Mutations in an antibody Fv against Sphingomonas immunity protein 8

The target is immunity protein 8 of a polymorphic toxin system from Sphingomonas, or possibly one domain of it: MQAELRSLFSSDVDDLRSHAPGEAFCVTLRALIGPSGLPGEESFDFEVCSPDWLAAEVERDVLVSGRFHLFMARFDYEAVERYVAKRVAQATGTDWAEVAAKLARWSRWEFED

The starting Fv, numbered sequentially along each chain, is: VH: EVQLQQSGAELVRPGALVKLSCKASGFTFTGFSMHWVKQRPEQGLELIGWIYPYNGQTIYDPKFQDKASITADTSSNTAYLQLSSLTSEDTAVYYCARLDANRLDYWGQGTTLTVSS VL: DIKMTQSPSSMSASLGESVTITCKASRDVIIYLSWYQQKPWKSPKTLIYYADDLDDGVPSRFSGSGSGQDYSLTISSLESDDTATYYCLQLRGTQWTFGSGTKLELK

A model of the two together, with the target as the first chain:
Amino acid sequence: MQAELRSLFSSDVDDLRSHAPGEAFCVTLRALIGPSGLPGEESFDFEVCSPDWLAAEVERDVLVSGRFHLFMARFDYEAVERYVAKRVAQATGTDWAEVAAKLARWSRWEFED
Amino acid sequence: EVQLQQSGAELVRPGALVKLSCKASGFTFTGFSMHWVKQRPEQGLELIGWIYPYNGQTIYDPKFQDKASITADTSSNTAYLQLSSLTSEDTAVYYCARLDANRLDYWGQGTTLTVSS
Amino acid sequence: DIKMTQSPSSMSASLGESVTITCKASRDVIIYLSWYQQKPWKSPKTLIYYADDLDDGVPSRFSGSGSGQDYSLTISSLESDDTATYYCLQLRGTQWTFGSGTKLELK
Repeated sequence: MQAELRSLFSSDVDDLRSHAPGEAFCVTLRALIGPSGLPGEESFDFEVCSPDWLAAEVERDVLVSGRFHLFMARFDYEAVERYVAKRVAQATGTDWAEVAAKLARWSRWEFED
Repeated sequence: EVQLQQSGAELVRPGALVKLSCKASGFTFTGFSMHWVKQRPEQGLELIGWIYPYNGQTIYDPKFQDKASITADTSSNTAYLQLSSLTSEDTAVYYCARLDANRLDYWGQGTTLTVSS
Repeated sequence: DIKMTQSPSSMSASLGESVTITCKASRDVIIYLSWYQQKPWKSPKTLIYYADDLDDGVPSRFSGSGSGQDYSLTISSLESDDTATYYCLQLRGTQWTFGSGTKLELK
């Protein structure tokens, strides 16, 4: 069984493909991901941030966890979608629970406890 | 080394039922979905459906839901395609193929089915 | 259900030329698309997966590109061994669809 990206969106940005933030950005994304070839999906959240945003965040908070973050110099939605689609499809396992646990290593799974 | 060995050619009459086999070796059979693909003479490839042998889950293309039945026997590492109510439209080569990493990476040699009155 | 429009249906080209085959999906398939080569009387062979990743043992003169609805396979510096029929396969959702095929012949 492998995972498949079904959709990728942000509650804060209506049009991700045209989104062109400045040098410091952090865009929260929700990925709907389900088993390849089967119906059903669950949510997995992460942030796409710039190094400049991270520098400011660390200055403010002293320490910032890297988990749930992807970093890129300039926001490029198509590059993000391609990377995420491949990373998601590489999550394989015997059943969905195993696949989702692998996805949870880098994204916030809605059922993670 | 991964191998998918399909059963031999079949010559059958209209209205009959046939069961084609695909024996897997060189990999963990329950770890991969097994797909069946139809190719008619002078036509392209059509996906029939697939099975995940770990739990027996199947998915069919709607065109084949009333035509095809896909099963797997994990004790013999064999997937099966059963075709019912055969017509001349079922004359084709049938392939089994393993899915891995978003591609059908290994294919059987194909089984020729001829439906002749 | 996602319809795949593959073009051209056939083409002739000379040794050393570059050729491009296209597949257009009726809906966004993200990058879940693979390319296959089938020679006469043989099973298909994977060339490309995830739209642009080259499968093991495939010569680097094959390349894939595209995202969303539009995908292409390019064969640079065509060789005689490239005479075959080429298919795309979209792998999004529950109904996976092959393109209709492109028959490539050498002049």

All structures and binding effects here are model predictions, and experiments might show otherwise.

In round 1, light G93N lowers predicted affinity. The asparagine keeps the backbone hydrogen bond that glycine makes to target E4, so the contacts do not explain the loss. This part of CDR-L3 may need the flexibility or small size of glycine. The starting design remains the baseline.

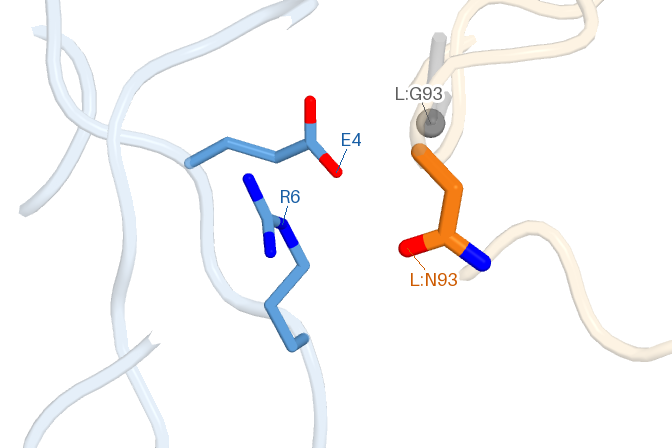
Light G93N near target E4 and R6, with the old residue in gray, the new side chain in orange and target residues in blue. Throughout, dashed lines are the polar contacts of just the one model drawn; the text goes by what most predictions agree on, which may be fewer bonds.

Relative to the baseline, light R92Y in round 2 makes the Fv a better predicted binder. Tyrosine preserves the hydrogen bond to the backbone of target R6 and also rests against that residue. A neutral aromatic ring plausibly suits an arginine neighbor better than another positive charge does. Elsewhere, target Q2 trades a hydrogen bond with heavy N102 for one with light Y50. The mutation is carried forward.

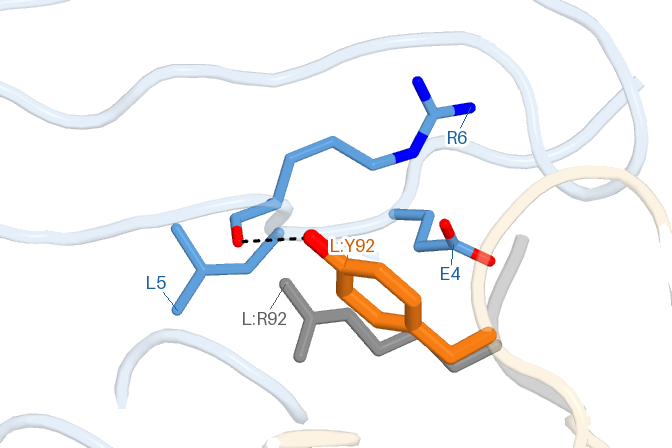
Light R92Y beside target E4, L5 and R6.

The round 3 sequence, containing light I31N, is predicted to bind more loosely. Isoleucine lies against target R82, A85 and K86 on a helix, whereas asparagine only grazes R82. The salt bridge from light D52 to target K86 also disappears. A polar amide is probably a poor match for alanine and the hydrocarbon stems of the basic residues. Isoleucine stays.

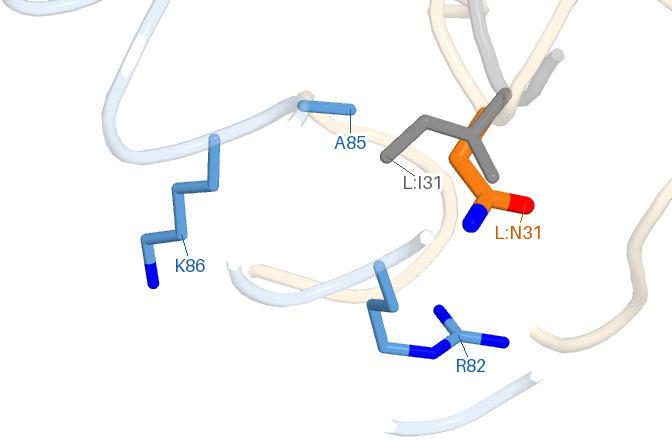
Light I31N with target R82, A85 and K86.

For light W96T in round 4, computed affinity is far lower than the baseline's. The CDR-L3 tryptophan covers target G37, while threonine makes no lasting contact. Heavy W50 and I59 also lose their hold on target L38, despite new hydrogen bonds elsewhere. The large ring may help seat this target loop between the two chains, and it is retained.

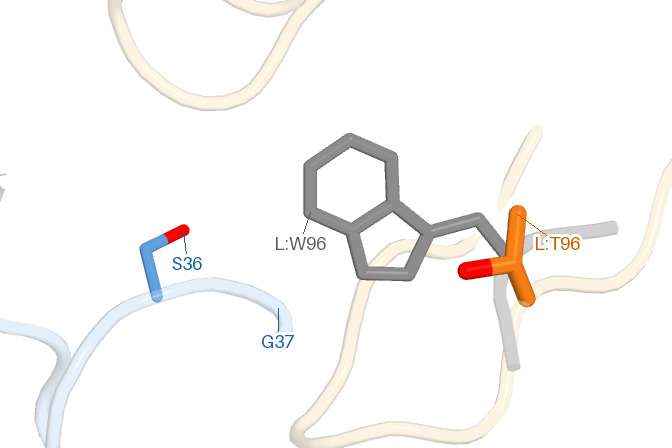
Light W96T near target S36 and G37.

Round 5 combines heavy I59F with light Y32R, which sharply lowers predicted affinity. In the baseline, heavy I59 contacts target L38, and light Y32 nestles against target E4, L5 and A85, hydrogen bonding to the backbones of L5 and A85. The mutant complex cannot be modelled reliably, so its contacts are unknown, and neither mutation can be singled out. Both are dropped.

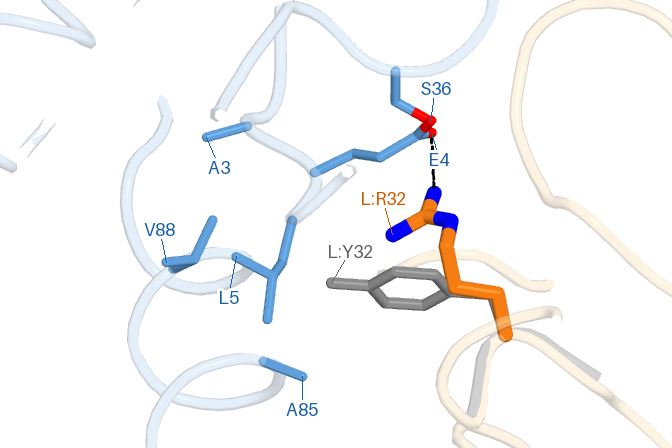
Light Y32R with target A3, E4, L5, S36, A85 and V88.

In round 6, light I31V and light D53H make the Fv a much poorer predicted binder than the baseline. The shorter valine only brushes target R82 and A85 and no longer reaches K86. Histidine touches target K86 but lacks aspartate's salt bridge to it. Either change could loosen the grip on the helix, and neither is kept.

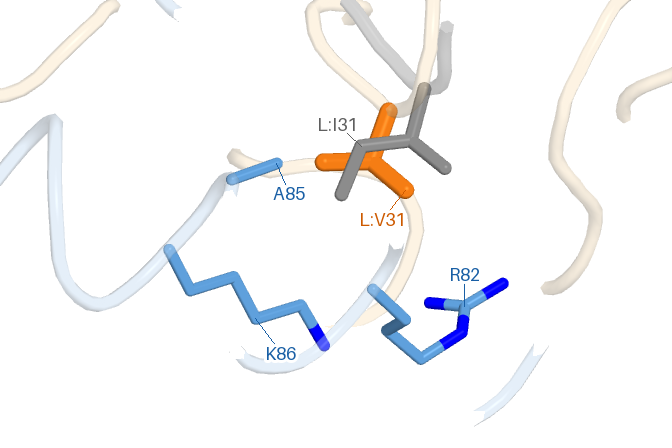
Light I31V beside target R82, A85 and K86.

The sequence containing heavy Y52L, in round 7, is expected to bind far more loosely. The CDR-H2 tyrosine hydrogen bonds to the backbone of target M1, while leucine lies against target L38 instead. Leucine has neither the reach nor the hydroxyl of tyrosine, and its new nonpolar contact apparently cannot compensate. The baseline stands.

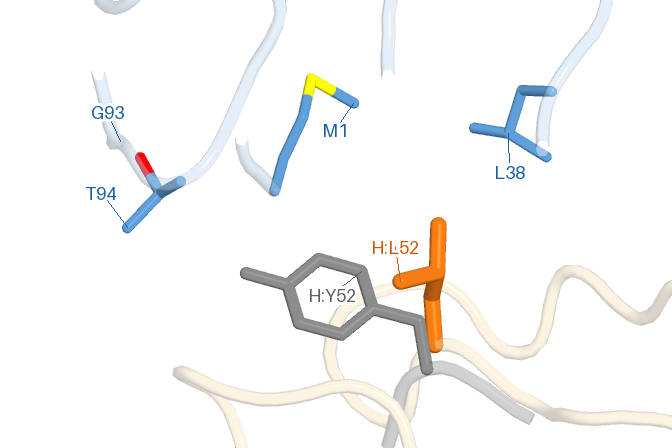
Heavy Y52L among target M1, L38, G93 and T94.

For the round 8 variant, heavy L99Y with light D52Q, predicted affinity is higher than the baseline's. The CDR-H3 leucine has no persistent target contact, but tyrosine hydrogen bonds to target S36, and neighboring heavy D100 and A101 gain hydrogen bonds to target Q2. In CDR-L2, glutamine gives up aspartate's salt bridges to target R82 and K86 and leans against R82. The new CDR-H3 bonds may outweigh that loss, although the two effects are not separated. Both mutations enter the baseline.

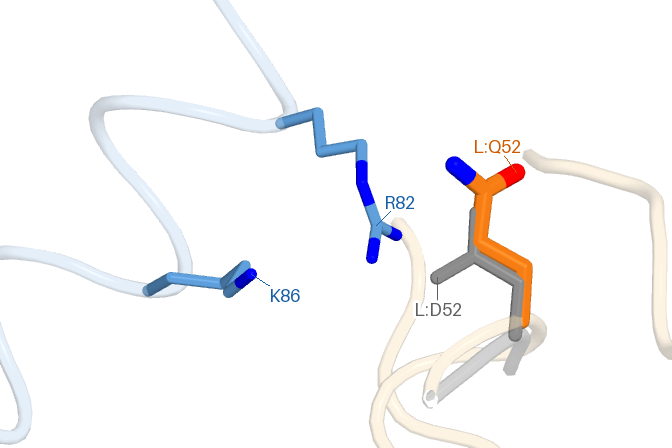
Light D52Q with target R82 and K86.

Round 9 pairs heavy Y54L with light G93D and greatly reduces computed affinity. Leucine retains only a trace of the tyrosine's contact with target T94. Aspartate keeps the backbone hydrogen bond to target E4 but may be an unfavorable neighbor for that acidic residue. Either mutation could be responsible, and the pair is discarded.

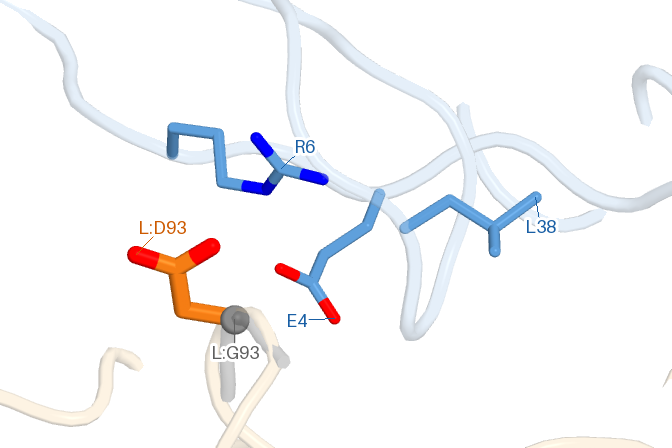
Light G93D near target E4, R6 and L38.

Relative to the baseline, heavy A101S in round 10 gives a roughly equivalent predicted binder. Both residues hydrogen bond to target Q2 through their backbone, which probably explains why an added hydroxyl matters little. Alanine stays.

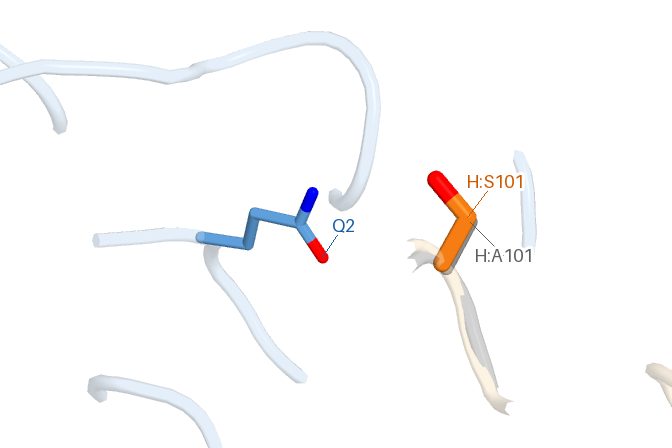
Heavy A101S beside target Q2.

The round 11 sequence, containing heavy Y52P and light Y92W, is predicted to bind less tightly. Proline loses the tyrosine's hydrogen bonds to the backbones of target M1 and T94, and heavy D100 and A101 release target Q2. Tryptophan reproduces the contacts of light Y92 with target R6. This pattern points toward the proline without isolating it. Neither mutation is adopted.

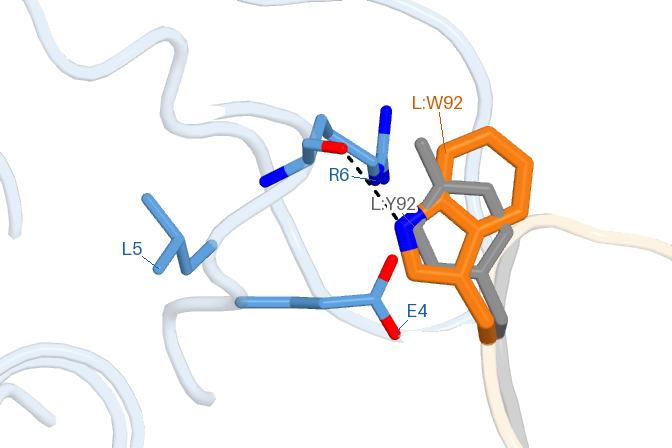
Light Y92W with target E4, L5 and R6.

With light D28L and light Y50E in round 12, modelled affinity is lower than the baseline's. Leucine removes a like-charge pairing with target E81 but sacrifices a salt bridge to target R17. Glutamate keeps the backbone hydrogen bond to target R82 and replaces the ring's contact with target K86 by a salt bridge. Light Y32 meanwhile loses its contacts with target A85. The losses appear to outweigh the new ion pair, and the baseline is unchanged.

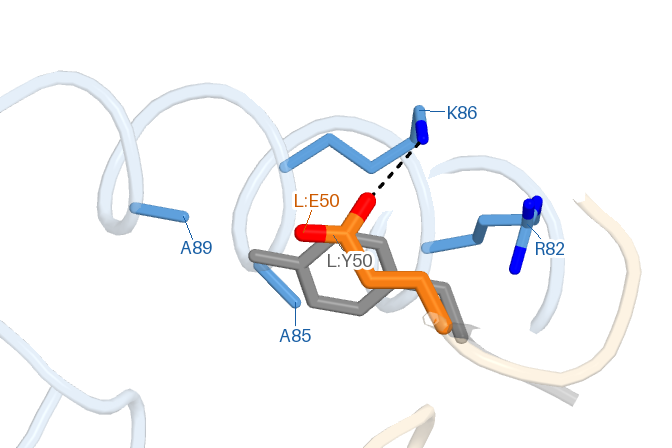
Light Y50E near target R82, A85, K86 and A89.

In round 13, heavy Y54K and the reversion heavy Y99L cut predicted affinity steeply. Lysine scarcely reaches target T94, where the aromatic ring sits in the baseline. Leucine loses the hydrogen bond to target S36, and the bonds from heavy D100 and A101 to target Q2 go too. This mirrors round 8 and suggests that heavy Y99 helps organize CDR-H3, though the lysine may share in the loss. Both tyrosines remain.

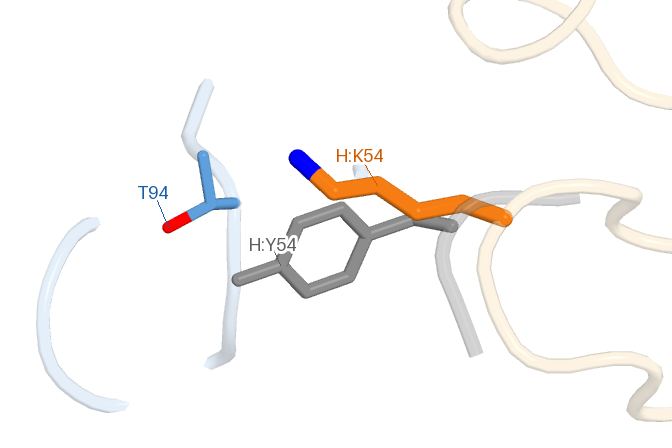
Heavy Y54K beside target T94.

Compared with the baseline, light Y92D in round 14 makes the Fv a far poorer predicted binder. Aspartate loses both the ring contact with target R6 and the hydrogen bond to its backbone, and it places a negative charge near target E4. Together with round 2, this suggests that a site flanked by opposite charges prefers a neutral aromatic residue to either charge. Tyrosine is kept.

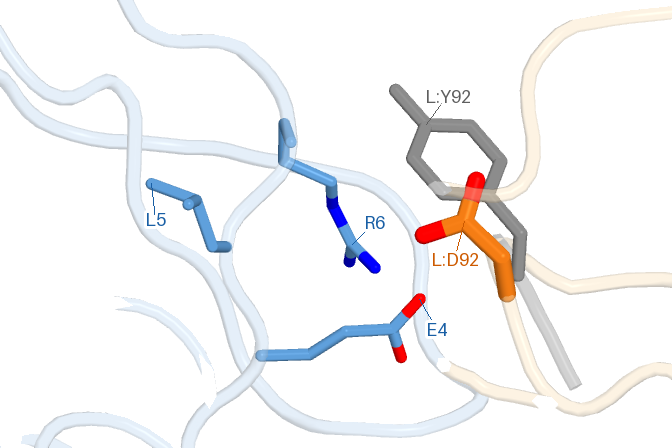
Light Y92D with target E4, L5 and R6.

The sequence containing heavy Y52T and heavy Y54H, in round 15, is expected to bind more weakly. Neither replacement holds a stable target contact, so the hydrogen bonds to the backbones of target M1 and T94 vanish along with the ring contact at T94. Heavy D100 and A101 again let go of target Q2. The smaller side chains probably cannot span the gap, and they are not carried forward.

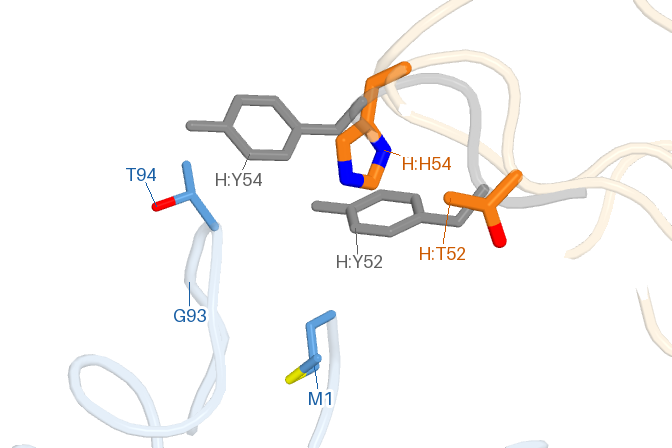
Heavy Y52T and Y54H near target M1, G93 and T94.

For light Y50F with light G93L in round 16, computed affinity is below the baseline's. Phenylalanine preserves the contacts with target R82 and K86 and adds A89. Leucine keeps the backbone hydrogen bond to target E4 and gains contact with target R6. These contacts do not account for the decline, but a preference for glycine at light 93 would fit rounds 1 and 9 as well. The pair is set aside.

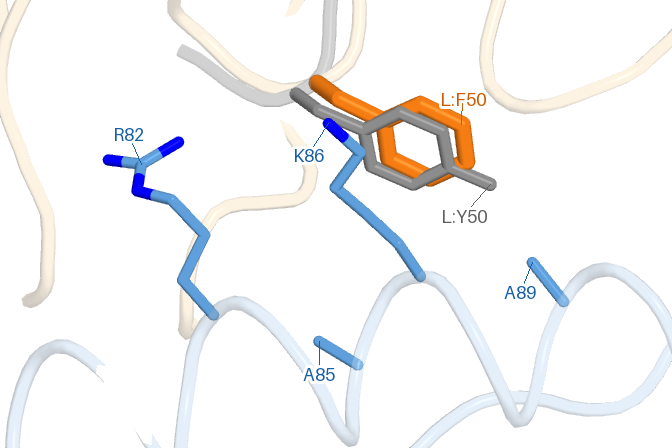
Light Y50F with target R82, A85, K86 and A89.

Round 17 combines heavy N102F with light Y50F, which raises predicted affinity. Heavy N102 has no consistent partner in the baseline, whereas phenylalanine lies against target Q2, E4, S36 and A89. Light F50 again keeps the tyrosine's contacts and adds target A89. Heavy Y99 settles against target S36, while heavy D100 loses its bond to target Q2. The new CDR-H3 ring plausibly fills space between the target's first strand, a loop and the helix, although neither mutation is tested alone. Both are kept.

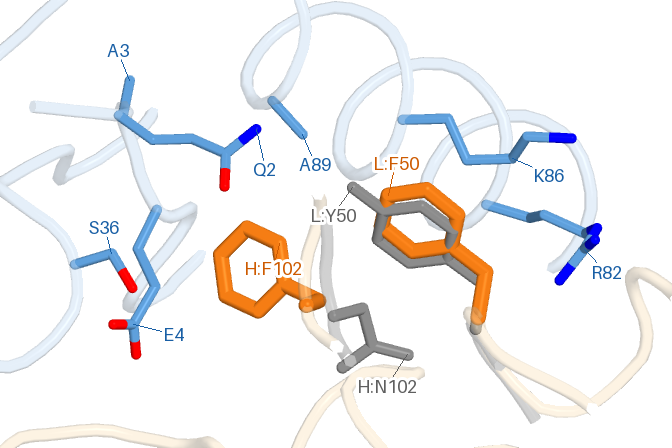
Light Y50F and heavy N102F among target Q2, E4, S36, R82, K86 and A89.

The best design is that of round 17, which carries heavy L99Y and N102F with light Y50F, D52Q and R92Y. It is predicted to bind far better than the starting Fv, and its sequence is: VH: EVQLQQSGAELVRPGALVKLSCKASGFTFTGFSMHWVKQRPEQGLELIGWIYPYNGQTIYDPKFQDKASITADTSSNTAYLQLSSLTSEDTAVYYCARYDAFRLDYWGQGTTLTVSS VL: DIKMTQSPSSMSASLGESVTITCKASRDVIIYLSWYQQKPWKSPKTLIYFAQDLDDGVPSRFSGSGSGQDYSLTISSLESDDTATYYCLQLYGTQWTFGSGTKLELK

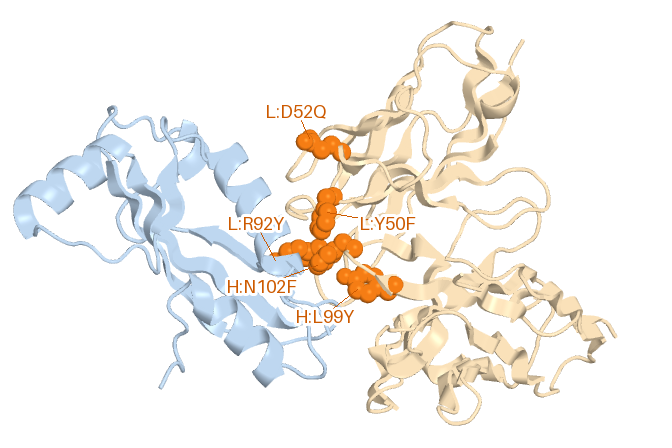
The final complex, with the target in pale blue, the binder in pale orange and side chains that differ from the start as orange spheres.

Against this target, the predictions favor a binder rich in aromatic side chains. Along the target's first strand, they favor tyrosine at light 92 against R6, the only gain traced to a single mutation, and glycine at light 93 beside E4. Light Y32 links that strand to the target helix. Around the target loop from S36 to P39, they favor the bulk of light W96, accompanied by heavy W50 and I59. Heavy Y52 and Y54 supply long aromatic side chains at target M1 and T94. Heavy Y99 and F102, each introduced alongside another mutation, bring rings to target Q2 and S36.

On the target helix from R82 to A89, the best predicted binder offers nonpolar surface from light I31 and F50, with light D53 pairing with the basic residues. A further acid at light 52 appears dispensable, at least alongside heavy Y99. The predictions argue against a charge at light 92, a polar residue at light 31, replacement of light G93, and smaller or nonaromatic substitutes for light W96, heavy Y52 and, less certainly, heavy Y54.